# Tuning a nanobody against a HicB-like antitoxin

Target, a protein containing a HicB-like antitoxin domain: MKRYQFTTLIWEEEGVYVSKCVEIEVASCGDTPKEALDNLREAIDLWLKNAEFLGILTDALPSITSSEKFTSVIEVEAA

Starting nanobody (VHH): EVQLVESGGGVVQPGGSLRLSCAASGFTSIPDIMYWYRQAAGIERELIASISSDGTANYVDSVKGRFTISRDNSENTMYLQMNSLRAEDTGLYYCAAEHTDERLGASMFYWGQGTLVTVSS

Predicted structure:
């Protein structure tokens, strides 16, 4: 059984929490941050099964298995 | 609003057949992949079949040869033809869909409410 670590981001939009997995471009949502994360976990699990079955998992492995992952919030002024 | 609505569940004798439907609405385009899952009492949901928008279908071994997944992209509806049903096929059958959200740059997954299939003598 292989274990993979995924980087997830959660933010709120108009009363709904959006969750997004950075490495494989999968997203989900929920009424709470926990629900959004739980739903994202299911979506990632589905993606992994499909990617393995279709033979595309190897293409995503460099991002998924990277030993250094960082996140940050930056501020940029717009015109 | 995105909705997946399953129908076609019911009670059937072993060896019988049922056809499940999943009507998808509220998507800006047809889902990239649609799935059937099932859940027996006390067990986690299990994937049983998938079908991509180009019609490519995949099945788990336990249903291969007995179940046929299909989709009608013009009606945005997915089907599961279940033949030679066995008692162990009893469970709640869920439709799921994977659709790319262009604003988020990501695939989103959606679930239906489920339709009950009971195989009993």
């Amino acid at each position: 059984m292989k274990r993979y670590q995924f980087t997830t981001l959660i933010w709120e939009e108009e009363g709904v929490y959006v969750s997004k997995c950075v490495e494989i471009e999968v997203a989900s949502c929920g009424d709470t941050p926990k629900e959004a994360l739980d739903n994202l976990r299911e979506a990632i699990d589905l993606w992994l099964k499909n990617a393995e079955f279709l033979g595309i998992l190897t293409d995503a492995l460099p991002s998924i298995t990277s030993s250094e992952k960082f996140t940050s919030v930056i501020e940029v002024e717009a015109a | 609003e995105v909705q997946l609505v399953e129908s076609g569940g019911g009670v059937v004798q072993p060896g019988g057949s049922l056809r499940l439907s999943c009507a998808a609405s509220g998507f800006t385009s047809i889902p990239d992949i649609m799935y059937w899952y099932r859940q027996a009492a006390g067990i986690e949901r299990e994937l049983i079949a998938s079908i991509s928008s180009d019609g490519t279908a995949n099945y788990v071994d336990s249903v291969k040869g007995r179940f046929t997944i299909s989709r009608d992209n013009s009606e945005n509806t997915m089907y599961l033809q279940m033949n030679s049903l066995r008692a162990e096929d009893t469970g709640l059958y869920y439709c799921a869909a994977e659709h790319t959200d262009e604003r988020l740059g990501a695939s989103m997954f959606y679930w239906g409410q489920g339709t009950l299939v009971t195989v009993s003598s």

The site on the target has two parts. Its strands present Trp11, Glu13, Val18, Lys20 and the stretch from Glu25 to Ser28, while a helical surface presents Ala43, Leu46, Trp47, Asn50, Phe53 and Leu54. The nanobody's CDR3 loop lies along the strands and reaches the helical surface, where CDR2 and framework residues join it.

All structures and outcomes here are computed predictions, plausible but unverified by measurement. Residues are numbered sequentially along each chain, without an antibody numbering scheme. Each step makes one mutation in the parent, the best nanobody so far.

## Step 1: F109M

Phe109 in CDR3 rests against the target's Val26, Ala43 and Leu46. True or false: relative to the parent, methionine here would favor binding.

Prediction: False; it would strongly disfavor binding.

The variant has no reliable placement on the target. A flexible chain probably cannot replace the broad ring in this hydrophobic patch between strand and helix.

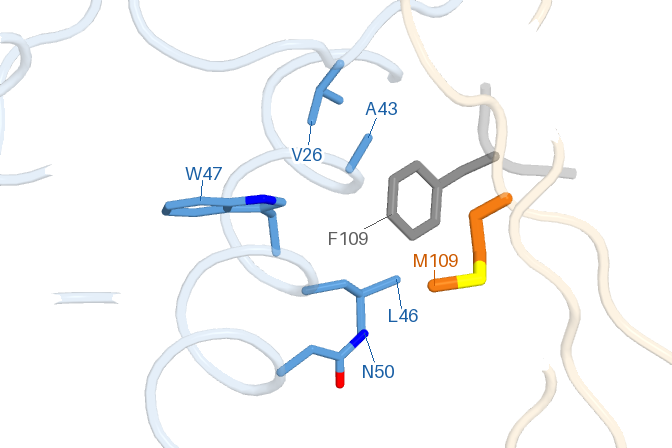
F109M, with the old side chain gray, the new one orange, and target residues Val26, Ala43, Leu46, Trp47 and Asn50 blue. Each close-up shows one of several predicted models, with close polar atoms joined by dashes; some don't hold up in repeat predictions, and the text doesn't count them.

## Step 2: A106N

Ala106 in CDR3 lies against the target's Glu25, Val26 and Ala27. Would you expect asparagine to help this binder engage the target?

Prediction: No, it should greatly hinder engagement.

No convincing complex emerges. So close to the strand, there may be too little room for a larger, polar side chain.

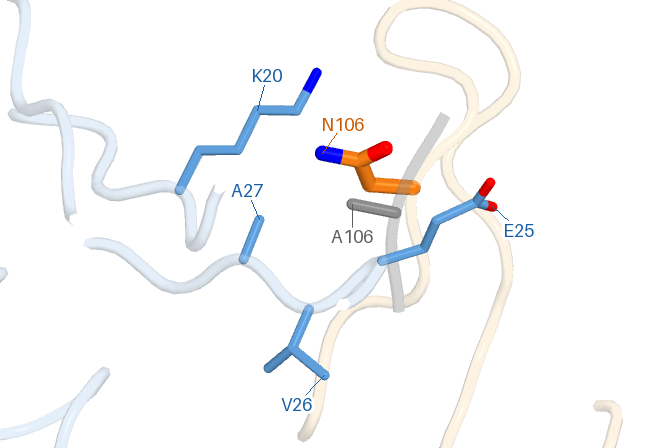
A106N beside target residues Lys20, Glu25, Val26 and Ala27.

## Step 3: E102D

Glu102 in CDR3 makes no lasting contact with the target. Could shortening it to aspartate cost the binder some of its grip?

Prediction: No, the grip stays about as before.

Asp102 also lacks a steady partner, and keeping the charge presumably leaves the loop much the same. The mutation is not carried forward.

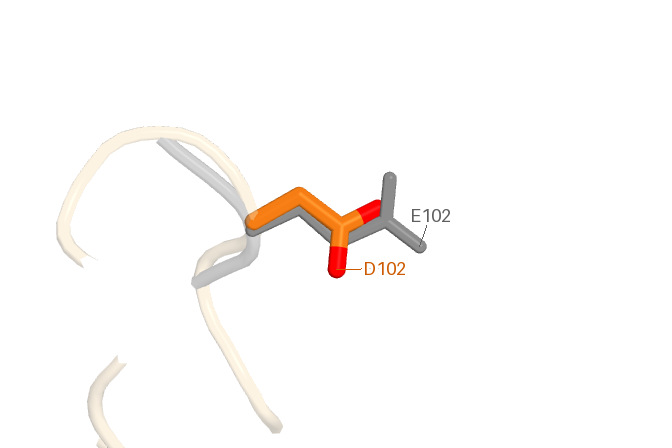
E102D, with no target residue near enough to be drawn.

## Step 4: Y35Q

Tyr35 in CDR1 only grazes the target's Asn50. True or false: glutamine in its place would favor binding.

Prediction: False; it would disfavor binding.

The bound arrangement becomes uncertain. So light a contact hardly explains the loss, though the ring may also support neighboring nanobody residues.

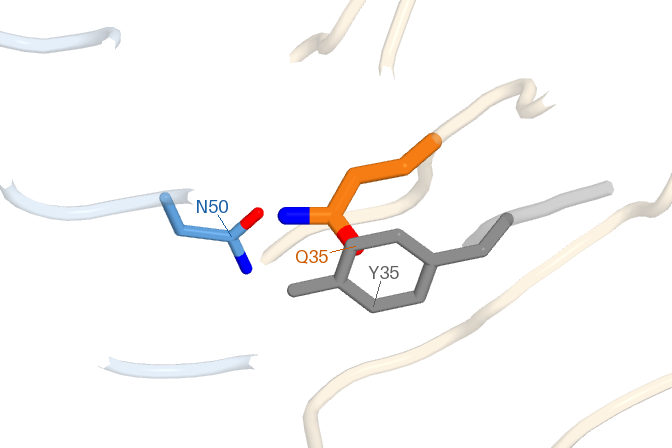
Y35Q near the target's Asn50.

## Step 5: A106R

Ala106 holds just a methyl group against target residues Glu25 to Ala27. Would you expect a long, positively charged arginine to improve engagement?

Prediction: No, it should hinder engagement severely.

The variant cannot be placed with confidence, so there is no evidence of a salt bridge to the target's Glu25. Together with the asparagine result, this suggests that size is the constraint.

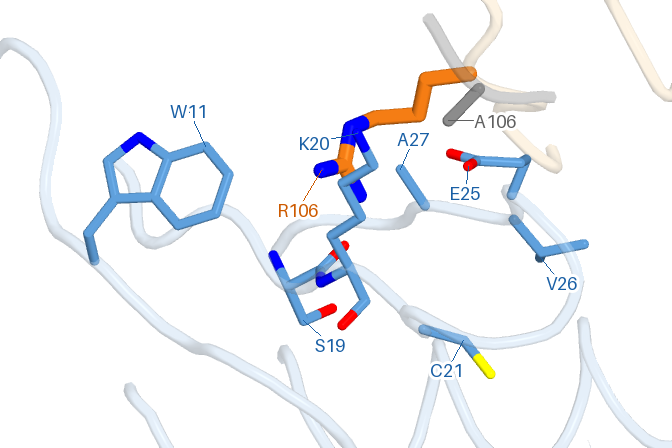
A106R laid onto the parent's pose, among target residues including Trp11, Lys20, Glu25, Val26 and Ala27.

## Step 6: L104W

Leu104 in CDR3 nestles against the target's Trp11 and Val18, and its backbone hydrogen-bonds to the target's Lys20. Could tryptophan cost the binder some grip?

Prediction: Yes, the grip loosens.

The new contacts cannot be assigned reliably. Both side chains are hydrophobic, but the rigid indole is probably too bulky for the space leucine occupies.

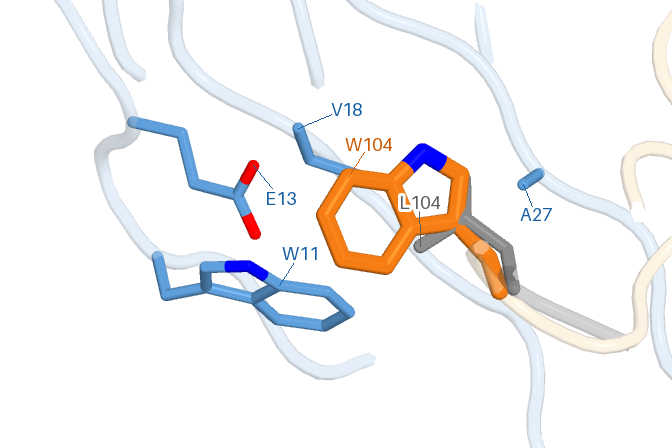
L104W with target residues Trp11, Glu13, Val18 and Ala27.

## Step 7: S107M

Ser107 in CDR3 forms backbone-to-backbone hydrogen bonds with the target's Glu25 and Ala27. True or false: methionine here would favor binding.

Prediction: False; binding would weaken.

No well-defined binding mode appears. Methionine can make the same backbone bonds in principle, so the cause is unclear; its long, flexible side chain may fit poorly beside the paired strands.

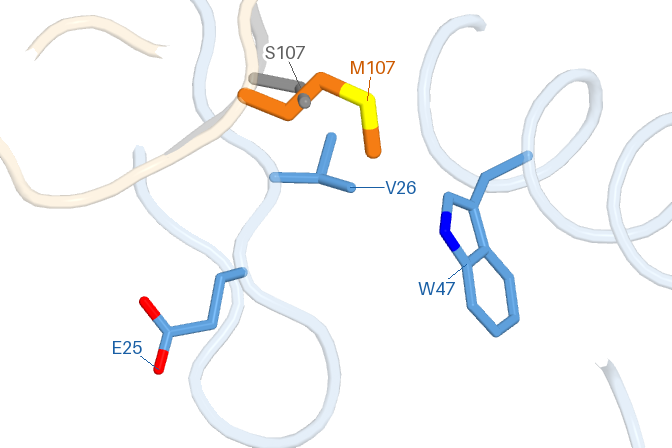
S107M next to target residues Glu25, Val26 and Trp47.

## Step 8: M108I

Met108 in CDR3 lies across the target's Ala27 and Ser28. Would you expect isoleucine to help the binder engage?

Prediction: No, it should hinder engagement.

Where this variant sits is uncertain. Isoleucine branches right next to the backbone and may lack the reach to cover this part of the strand. The starting design remains the parent.

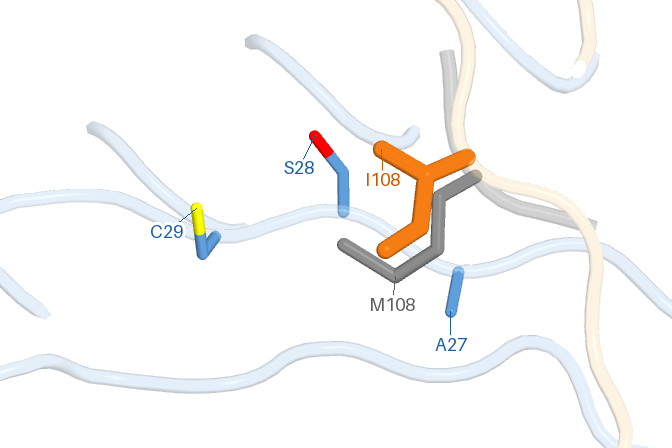
M108I alongside target residues Ala27, Ser28 and Cys29.

## Step 9: S107I

Ser107 pairs through its backbone with the target's Glu25 and Ala27. Could swapping its small polar side chain for isoleucine cost the binder some grip?

Prediction: No, the grip tightens.

Ile107 keeps the backbone bonds. Elsewhere, the binder's Glu98 gains a hydrogen bond to the target's Asn50, while the binder's Ala106 loses contact with the target's Glu25. Beta-branched residues favor extended backbones, so isoleucine may steady the strand pairing in a way methionine does not. S107I is carried forward.

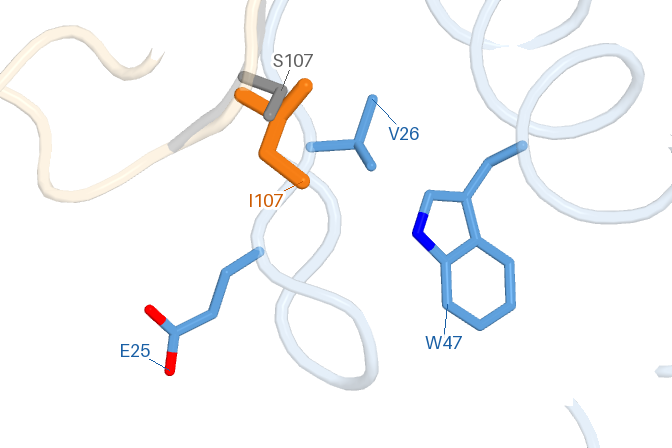
S107I next to target residues Glu25, Val26 and Trp47.

## Step 10: N58K

Asn58 in CDR2 leans on the target's Phe53. True or false: relative to the new parent, lysine here would favor binding.

Prediction: True.

Lys58 contacts both Phe53 and Leu54 of the target and hydrogen-bonds to the Phe53 backbone. Its long hydrocarbon stem can lie along nonpolar side chains, while its amine probably suits the exposed carbonyl groups at the end of the helix. N58K joins S107I in the parent.

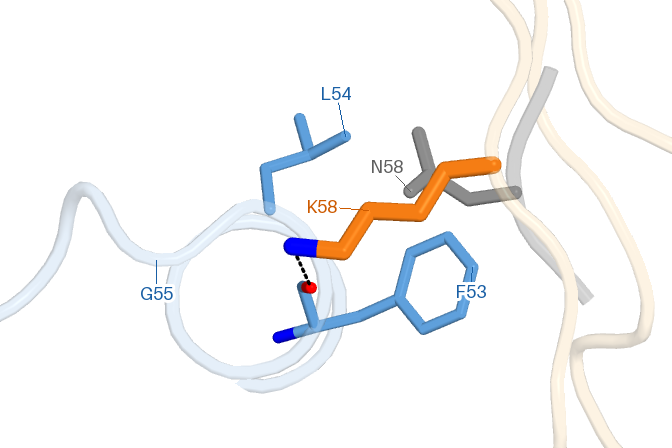
N58K with target residues Phe53, Leu54 and Gly55.

## Step 11: S50R

The binder's Ser50, in CDR2, also sits against the target's Phe53. Would you expect arginine to help engagement?

Prediction: No, it should be a major hindrance.

There is no dependable bound structure to inspect. Arginine can stack on aromatic rings, but here it likely crowds the space that the target's Phe53 needs.

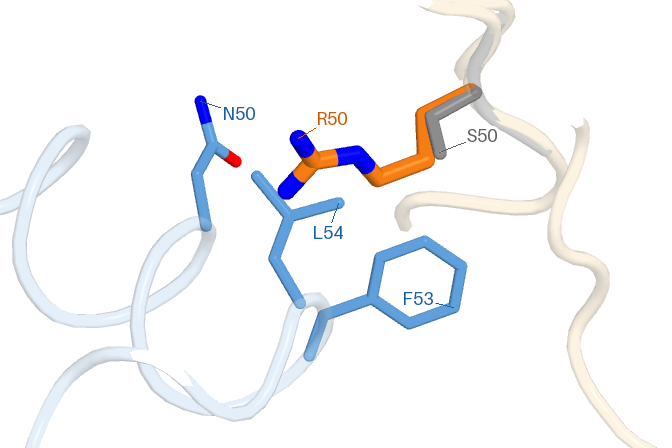
S50R laid onto the parent's pose, with target residues Asn50, Phe53 and Leu54.

## Step 12: Y59R

Tyr59 in CDR2 just brushes the target's Phe53. Could arginine at this position loosen the binder's grip?

Prediction: No, the grip is essentially unchanged.

Arg59 makes the same glancing contact, which suggests that this side chain contributes little to the interface. The parent keeps tyrosine.

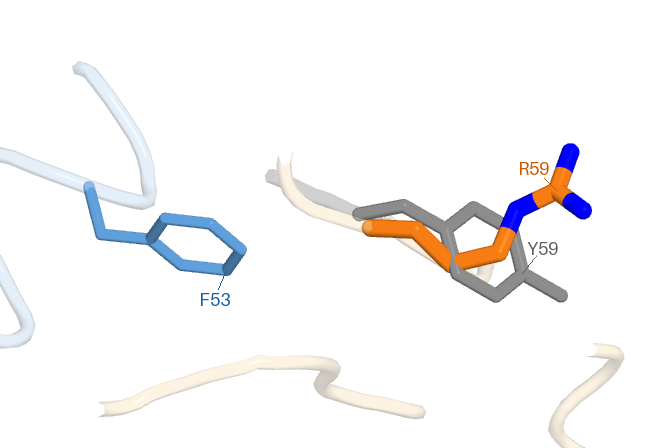
Y59R near the target's Phe53.

## Step 13: E98D

Glu98 in CDR3 hydrogen-bonds to the target's Asn50. True or false: aspartate, with the same charge, would favor binding.

Prediction: False; it would disfavor binding.

Asp98 scarcely reaches that asparagine, and the hydrogen bond is gone. Losing a methylene group, harmless at binder position 102, seems to matter when the carboxylate has a partner to reach.

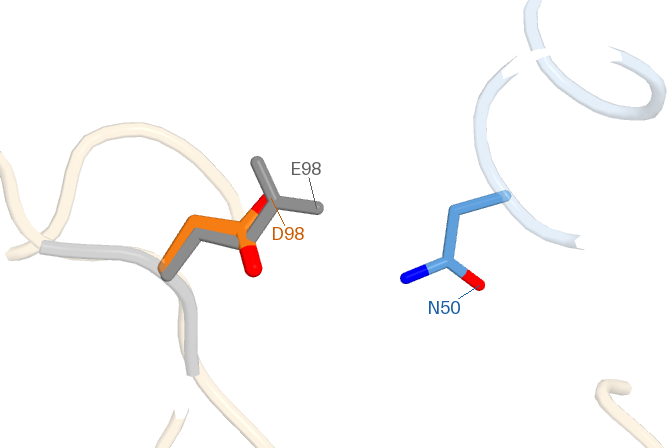
E98D beside the target's Asn50.

## Step 14: Y35P

In the current parent, Tyr35 both presses against the target's Asn50 and hydrogen-bonds to it. Would you expect proline to help the binder engage?

Prediction: No, engagement should suffer.

Pro35 retains only a faint contact with that residue. It lacks tyrosine's reach and hydroxyl group, and it may also strain the nanobody's backbone.

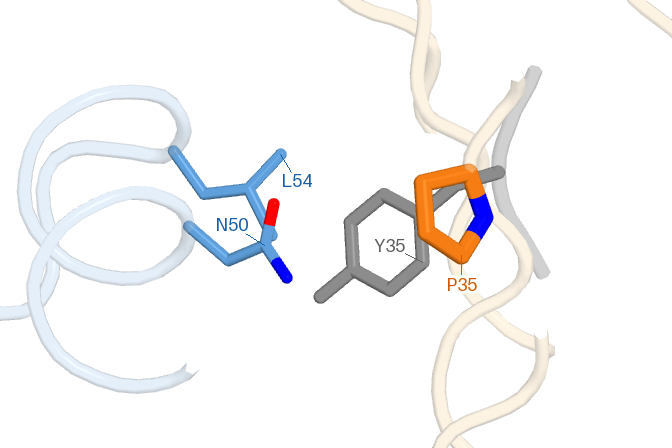
Y35P with target residues Asn50 and Leu54.

## Step 15: M108F

Met108 covers the target's Ala27 and Ser28 with a flexible chain. Could a rigid phenylalanine ring cost the binder some grip?

Prediction: No, the grip becomes firmer.

Phe108 covers the same residues, whose small side chains plausibly leave a flat surface that suits a ring. The gain comes even though the binder's Leu104 and Ala106 lose contact with the target's Val18 and Val26, respectively. The parent now carries S107I+N58K+M108F.

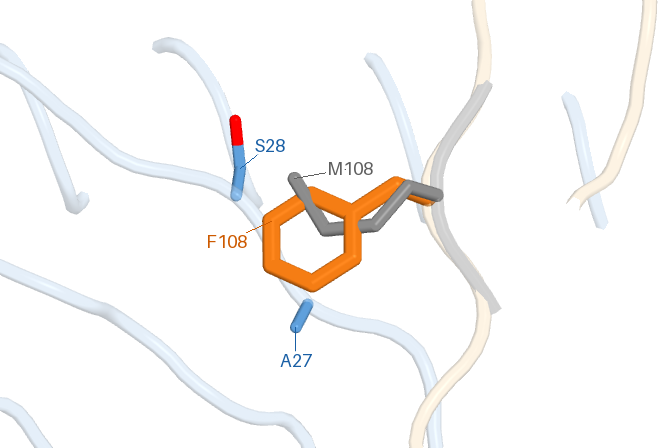
M108F alongside target residues Ala27 and Ser28.

## Step 16: Y35N

Tyr35 still rests on the target's Asn50 in this parent. True or false: a smaller, polar asparagine would favor binding.

Prediction: False; binding would be weaker.

Asn35 hardly meets the target's Asn50. The binder's Lys58 also moves its hydrogen bond from the backbone of the target's Phe53 to that of Leu54, and settles against that leucine. With glutamine, proline and asparagine all falling short, position 35 appears to need the ring's bulk.

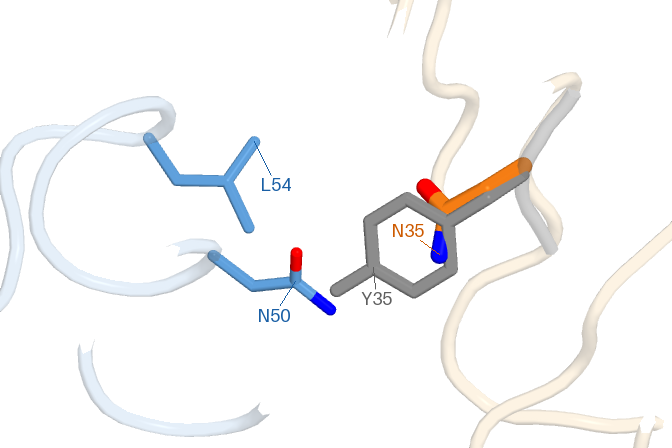
Y35N with target residues Asn50 and Leu54.

## Step 17: F108S

Phe108 spreads over the target's Ala27 and Ser28. Would you expect serine to help the binder engage this strand?

Prediction: No, it should sharply reduce engagement.

Ser108 only skims the target's Ala27. The binder's Ala106 regains contact with the target's Val26, but that apparently cannot make up for so much lost nonpolar surface.

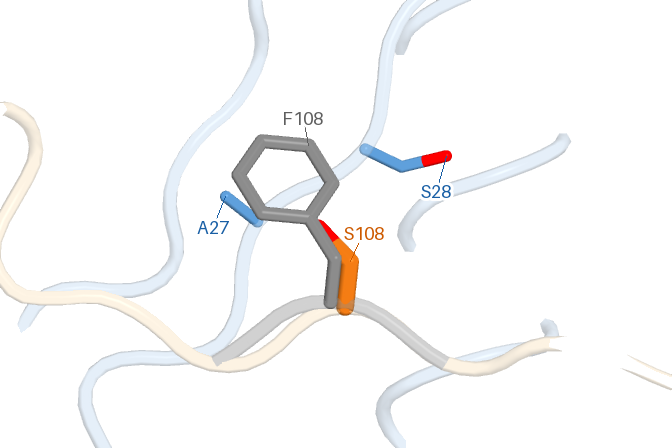
F108S beside target residues Ala27 and Ser28.

## Step 18: F108K

The parent retains Phe108 against the target's Ala27 and Ser28. Could lysine cost the binder some of its grip?

Prediction: Yes, the grip loosens.

Lys108 keeps contact with the target's Ala27 but not Ser28, while the binder's Leu104 and Ala106 return to the target's Val18 and Val26. Lysine's hydrocarbon stem probably replaces part of the ring's surface, which would explain a smaller loss than with serine. Phe108 stays.

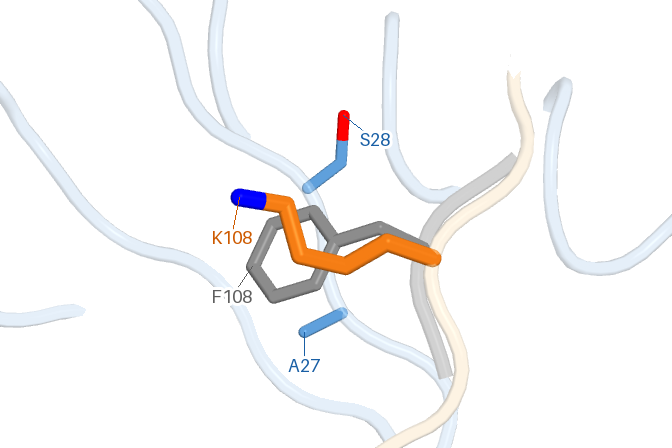
F108K near target residues Ala27 and Ser28.

## The final design: N58K+S107I+M108F

The best design is the parent formed in step 15, which is predicted to bind far better than the starting nanobody. Confidence in its modelled interface is moderate.

Final nanobody: EVQLVESGGGVVQPGGSLRLSCAASGFTSIPDIMYWYRQAAGIERELIASISSDGTAKYVDSVKGRFTISRDNSENTMYLQMNSLRAEDTGLYYCAAEHTDERLGAIFFYWGQGTLVTVSS

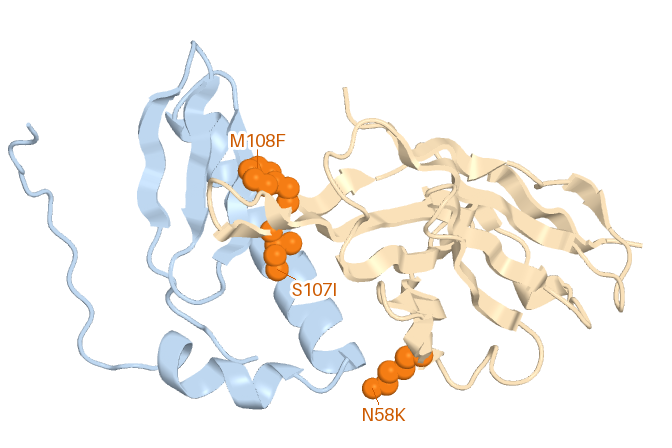
The whole final complex, with the target pale blue, the binder pale orange, and the side chains of N58K+S107I+M108F as orange spheres.

## What this target wants from a binder

Along the strands, the predictions favor a CDR3 that pairs backbone to backbone with the target's Glu25 and Ala27. Beta-branched isoleucine suits binder position 107, where it also touches the target's Val26. Aromatic rings suit the next two positions: Phe108 covers the target's Ala27 and Ser28, and Phe109 sits among its Val26, Ala43, Leu46 and Trp47. Earlier in the loop, a small Ala106 and a medium-sized hydrophobic Leu104 are preferred. The binder's Arg103, never varied, forms a salt bridge with the target's Glu13.

On the helical surface, the predictions favor side chains long enough to reach their partners: Tyr35 and Glu98 for the target's Asn50, and Lys58 for its Phe53. Untested nanobody residues complete this face, with Tyr37 and Trp111 on the target's Leu46, Leu47 and Val60 on its Phe53, and Ile33 on its Leu54.

The predictions argue against extra bulk at binder positions 50, 104 and 106, methionine at 107, a shorter acid at 98, and removing the rings at 35, 108 or 109. The mutations tried at 59 and 102, which have little or no contact with the target, seem to make little difference.